# A minibinder for a Bacteroidota mRNA interferase

The target is an mRNA interferase from Bacteroidota.

Target sequence: MTQKYEVWLADLDPQYGTEPGKIRPVVIVQSNLINGKIKSTMVCPITTKILSRTNVMRLRLASGAAGLDQESEILISQVRAIDNLRLVKKLGTISTANRQLLDENLKIVLDLG

Starting binder: GGRVYTPEETERIRRRVRRLARRIADRLGSEEEKRAFARLQRRHYELMERRGFSVAEALLSIEIVLKEIEESMNQ

All structures and binding effects described here are computed, not measured.

## Helix 2 and the target surface from L101 to L112

Round 1 makes R43M+H44A+V65A in the binder. R43 lies against the target's I108, pairs with D111 and hydrogen-bonds to the L112 backbone. H44 touches the target's N55 and V56, bonding to the latter's backbone, and V65, on helix 3, meets its N55 and M57. Relative to the starting design, the substitutions are predicted to weaken the association greatly. No reliable placement emerges, and the loss cannot be assigned to any one change.

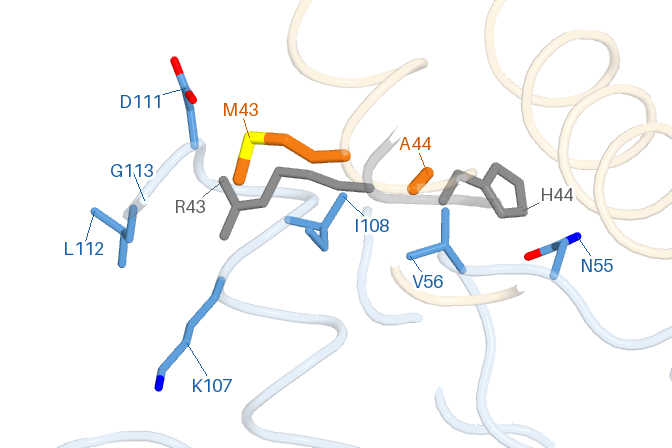
R43M and H44A near the target's N55, V56, I108, D111 and L112, with old side chains gray, new ones orange and target residues blue. Only one of the repeated predictions is pictured each time, with dashes for its possible hydrogen bonds; only those that persist from model to model count as bonds in the text.

Round 2 makes L40F on helix 2, where the leucine only grazes the target's I108. With it installed, the design is predicted to be a superior binder and becomes the running best. F40 rests against the target's V56, M57 and I108, so the larger ring probably fills a hydrophobic space that leucine leaves open.

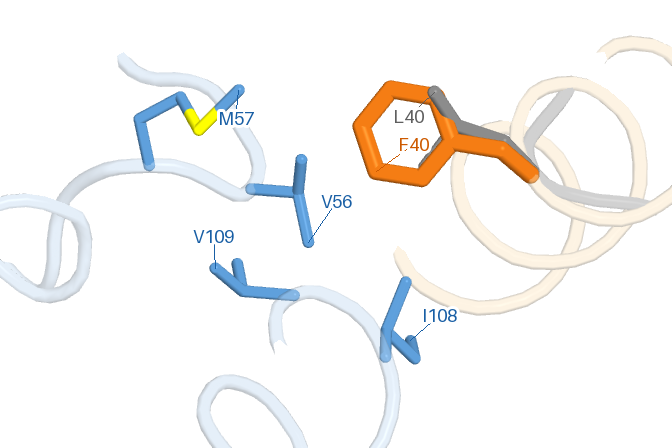
L40F beside the target's V56, M57, I108 and V109.

Round 3 tests R51Y. The binder's arginine lies along the target's L101, forms a salt bridge with E104 and hydrogen-bonds to N105 and the L101 backbone. The computed effect on binding is strongly unfavorable, with no dependable docking. A rigid, neutral ring presumably cannot replace a flexible cation that serves several polar partners.

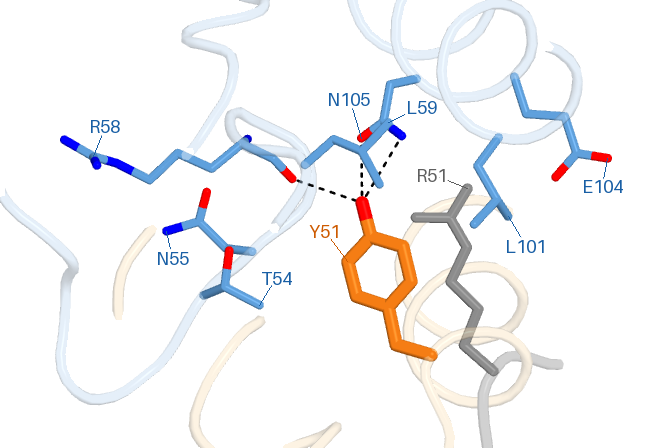
R51Y near the target's L101, E104 and N105.

Round 4 combines R39K+R43L+R50M on helix 2. R39 and R43 pair with the target's D111, R43 also touching I108 and L112, while R50 pairs with its E104. Relative to the running best, the modelled association is much weaker, and the binder's position becomes uncertain. Removing positive charge opposite both acids is a plausible cause.

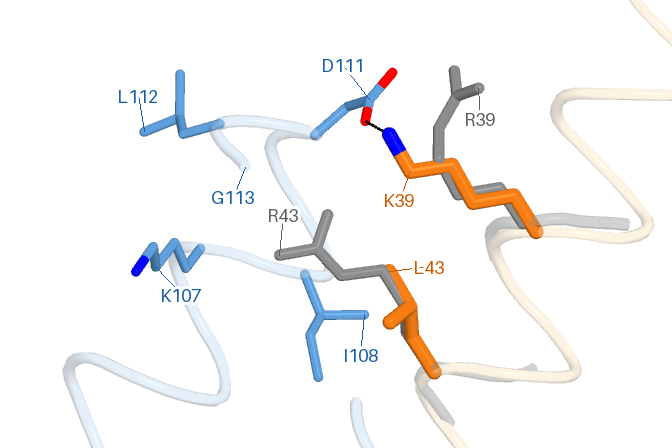
R43L and R39K near the target's I108, D111 and L112.

## The target's R53 loop and the E104 edge

Round 5 makes F53R+L60Y. The binder's F53, in the loop before helix 3, rests on the target's T54, and L60 lies against the target's R53. The resulting design is expected to be an inferior binder. Y60 keeps its partner, but the new arginine only brushes T54, and the binder's L47 shifts from the target's N105 toward V56 and E104. Looser packing, or added positive charge near the target's arginine, may be responsible.

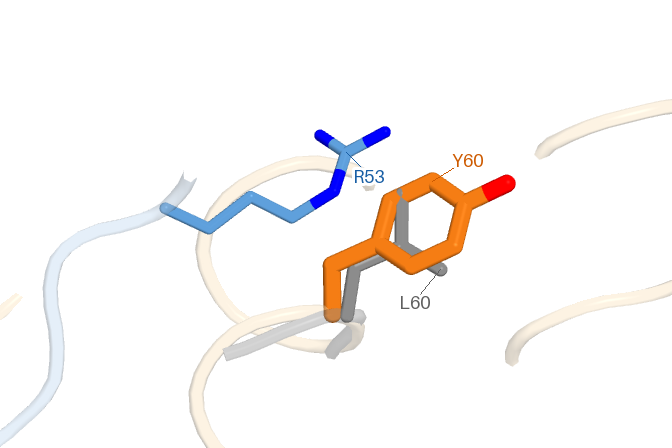
L60Y beside the target's R53.

Round 6 tests R50A+R51Y+L60D, replacing both binder arginines that pair with the target's E104 and the leucine against its R53. The prediction is strongly unfavorable, and no trustworthy complex forms. R51Y does this alone, so the round says little about the other substitutions.

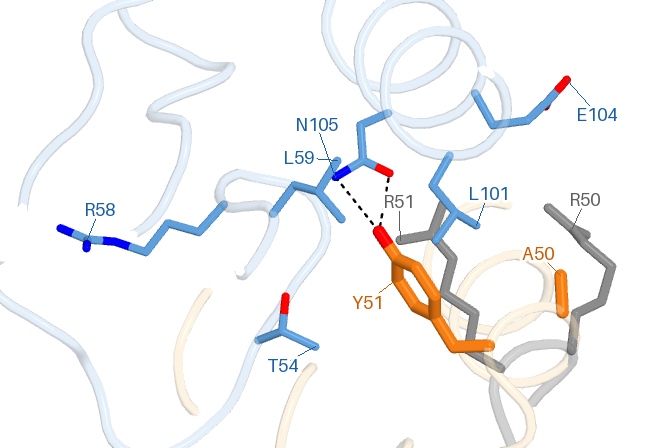
R51Y and R50A near the target's L101, E104 and N105.

Round 7 makes L60Q alone, again changing the leucine against the target's R53. Relative to the running best, it is predicted to weaken the association, although Q60 keeps the contact and adds a hydrogen bond to R53. An exposed hydrogen bond competes with water and may be worth less than leucine's fit against the arginine's hydrocarbon stem.

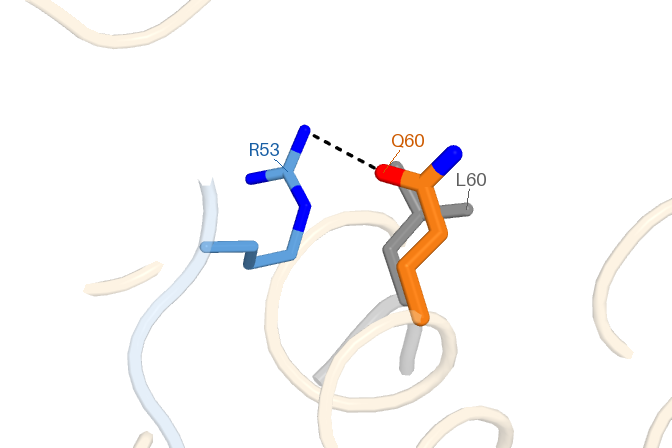
L60Q beside the target's R53.

Round 8 combines L47A+I64S. On helix 2, L47 contacts the target's N105 and I108; on helix 3, I64 contacts its R53. With both installed, the design is modelled as a superior binder and becomes the running best. A47 only skims the target's V56, E104 and I108, while S64 stays against R53 and gains a hydrogen bond to N55. The binder's Y5 and R51 lose hydrogen bonds to the target's R53 and L101 backbone, respectively. Smaller side chains may let the helices seat better, but neither substitution can be credited alone.

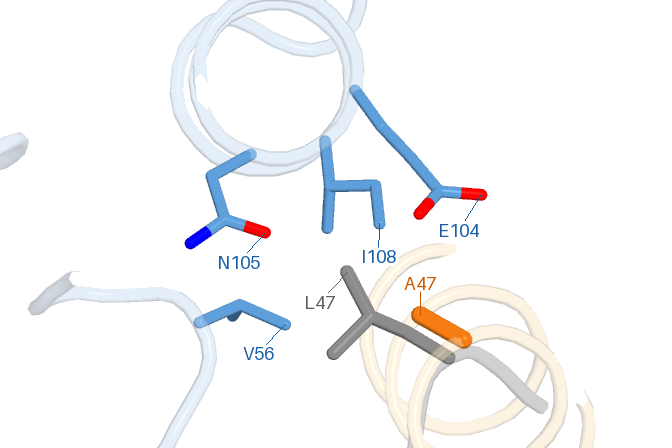
L47A among the target's V56, E104, N105 and I108.

Round 9 tests H44Q+R50K+S64E. The binder's H44 touches the target's N55 and V56, R50 pairs with E104, and S64 meets R53 and N55. The computed verdict is unfavorable. K50 keeps the salt bridge and E64 the bond to N55, but E64 leaves R53, Q44 leaves N55, and the binder's F40 slips off V56. Preserving polar links apparently does not make up for poorer packing.

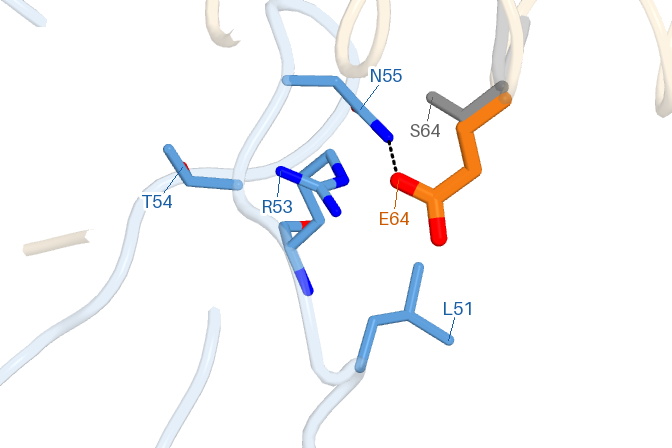
S64E near the target's R53, T54 and N55.

## The core around the target's V56 and the binder's periphery

Round 10 makes K34R at a helix 2 position with no lasting target contact. The predicted association is essentially unchanged, and the running best stands. R34 also stays clear of the target, which probably explains the indifference.

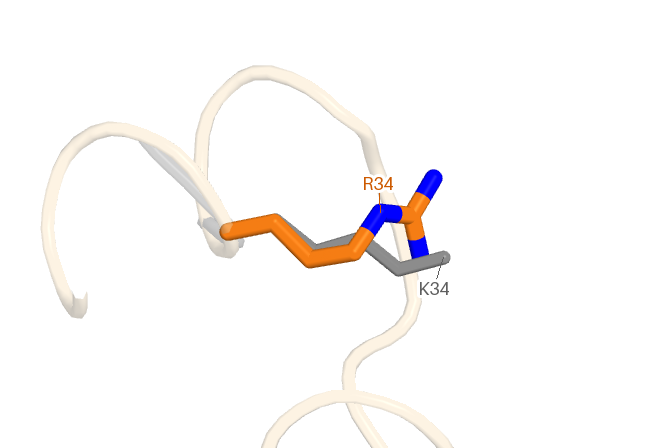
K34R, with no target residue close enough to be drawn.

Round 11 makes A47L+S64A. The binder's A47 skims the target's V56, E104 and I108, and S64 touches R53 and bonds to N55. This design is expected to be a far inferior binder. L47 regains the target's N105 and I108, and the binder's R51 recovers its backbone bond to L101, but A64 disengages. Losing the serine's hold on the loop, restoring bulk at 47, or both, could account for the drop.

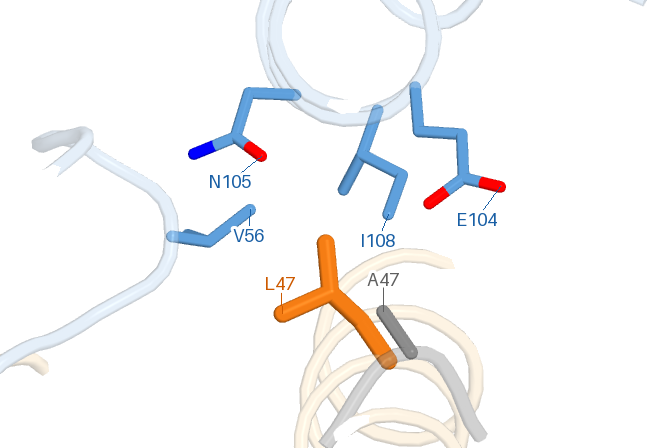
A47L among the target's V56, E104, N105 and I108.

Round 12 tests F40V+A47I+E68I. The binder's F40 lies on the target's V56 and I108, A47 lightly meets the same area, and E68, on helix 3, grazes its M57. The modelled effect is strongly unfavorable, with no credible binding geometry. Losing the ring may reopen the space filled in round 2, and the incoming β-branched residues are generally less comfortable in helices.

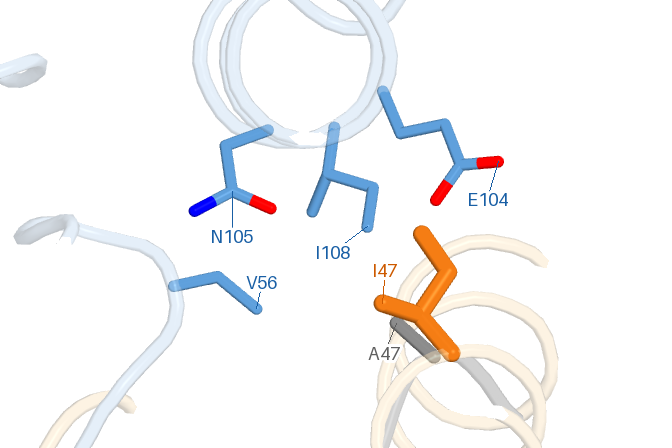
A47I near the target's V56, E104, N105 and I108.

Round 13 makes R51F+S61Y. The binder's R51 engages the target's L101, E104 and N105, and S61, on helix 3, hydrogen-bonds to its T54 backbone. Relative to the running best, the pair is predicted to weaken the association severely, leaving the placement unresolved. This fits a need for arginine at 51, though a bulky tyrosine at 61 could also obstruct the loop.

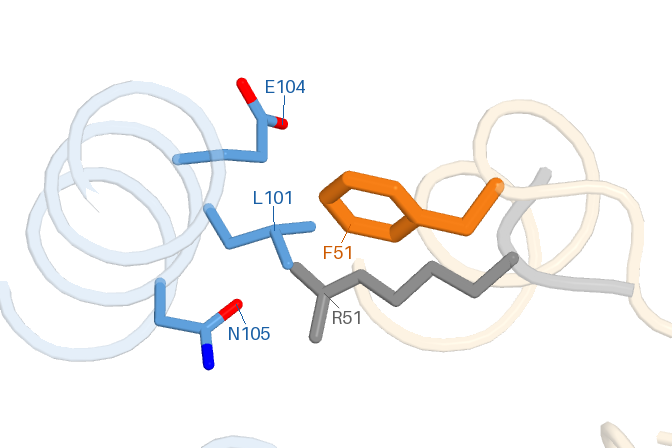
R51F near the target's L101, E104 and N105.

Round 14 combines H44F+L60I, where the binder's histidine touches the target's N55 and V56 and the leucine its R53. The result is computed to be a much inferior binder. Both new residues keep those partners, but the binder's F53 loses the target's T54, and S64 loses R53 and N55. The altered shapes may push the binder off this loop.

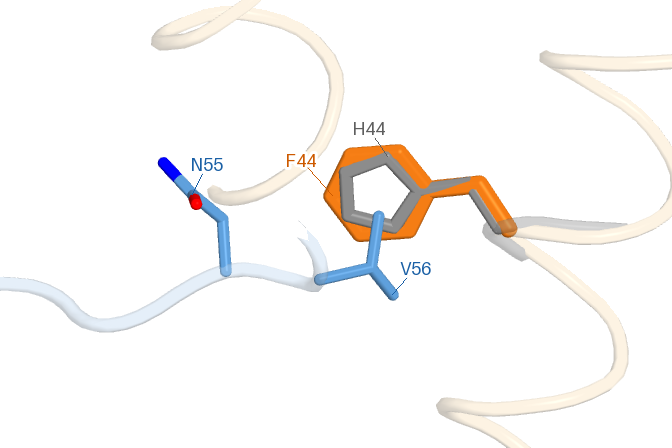
H44F beside the target's N55 and V56.

Round 15 tests F37L+H44A+V65L. On helix 2, F37 makes no persistent target contact and H44 touches the target's N55 and V56; on helix 3, V65 meets its N55 and M57. The prediction is favorable, and this becomes the running best. L37 remains apart from the target, A44 keeps V56, and L65 spans N55, V56 and M57. The binder's F40 reaches the target's V109, and Y5 and S64 hydrogen-bond to its R53, the serine through the target's backbone. The binder's F53 lets go of T54.

Shrinking position 44 while enlarging 65 may improve the fit around the target's V56. H44A also appears in round 1, with different companions and the opposite outcome, so it cannot be judged apart from them.

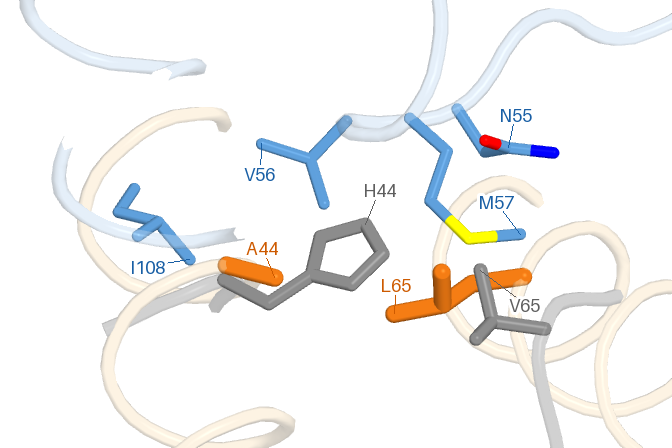
V65L and H44A around the target's N55, V56, M57 and I108.

Round 16 makes R27G on helix 1, where the arginine has no sustained contact with the target. The modelled association is about the same, and the substitution is not carried forward. G27 is likewise outside the interface, and glycine's usual cost to a helix does not show.

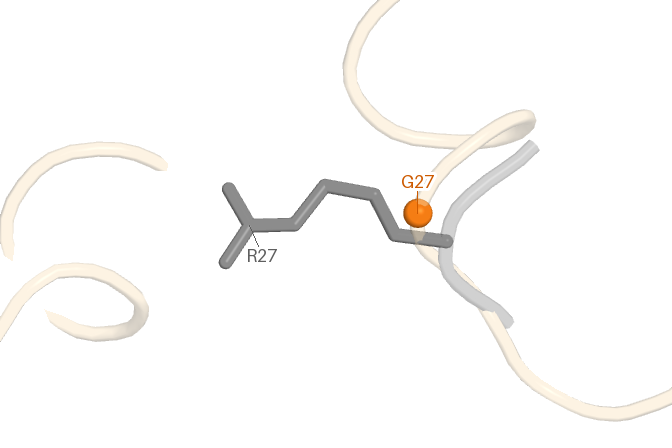
R27G, with no target residue close enough to be drawn.

Round 17 applies K34R to the current running best, whose lysine still does not engage the target. The design is predicted to be an equivalent binder and is not adopted. The arginine again finds no partner.

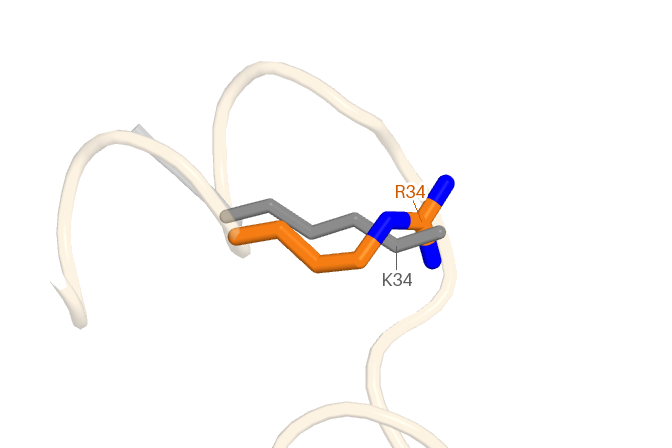
K34R, again with no target residue near enough to be drawn.

## The interface as a whole

The best design is that of round 15, carrying F37L+L40F+H44A+L47A+I64S+V65L. It is predicted to bind far better than the starting design, with a confidently modelled interface.

Final binder: GGRVYTPEETERIRRRVRRLARRIADRLGSEEEKRALARFQRRAYEAMERRGFSVAEALLSIESLLKEIEESMNQ

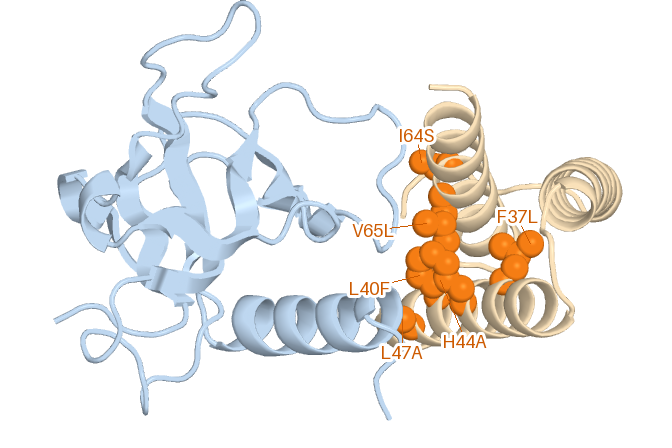
The final complex, with the target pale blue, the binder pale orange and side chains that differ from the start as orange spheres.

The predictions favor a hydrophobic center, with an aromatic ring at binder position 40 against the target's V56, M57, I108 and V109, and leucine at 65 over N55 to M57. Alanines at 44 and 47 suit this arrangement, though each is tested only in combination.

Beside that center, the predictions favor arginines: the binder's R39 and R43 opposite the target's D111, and R50 and R51 opposite E104. The evidence is clearest for R51, which also engages L101 and N105.

Along the target's R53 to N55 loop, they favor leucine at binder position 60 and small hydrogen-bonding serines at 61 and 64. The binder's Y5 adds a bond to the target's R53, while E68 bonds to N55, lies against M57 and pairs with R58.

The modelled results argue against aromatic rings at 51, stripping positive charge from the helix 2 contacts, and trading the leucine at 60 for a polar side chain. They also suggest caution with added bulk at 44, 47 and 61.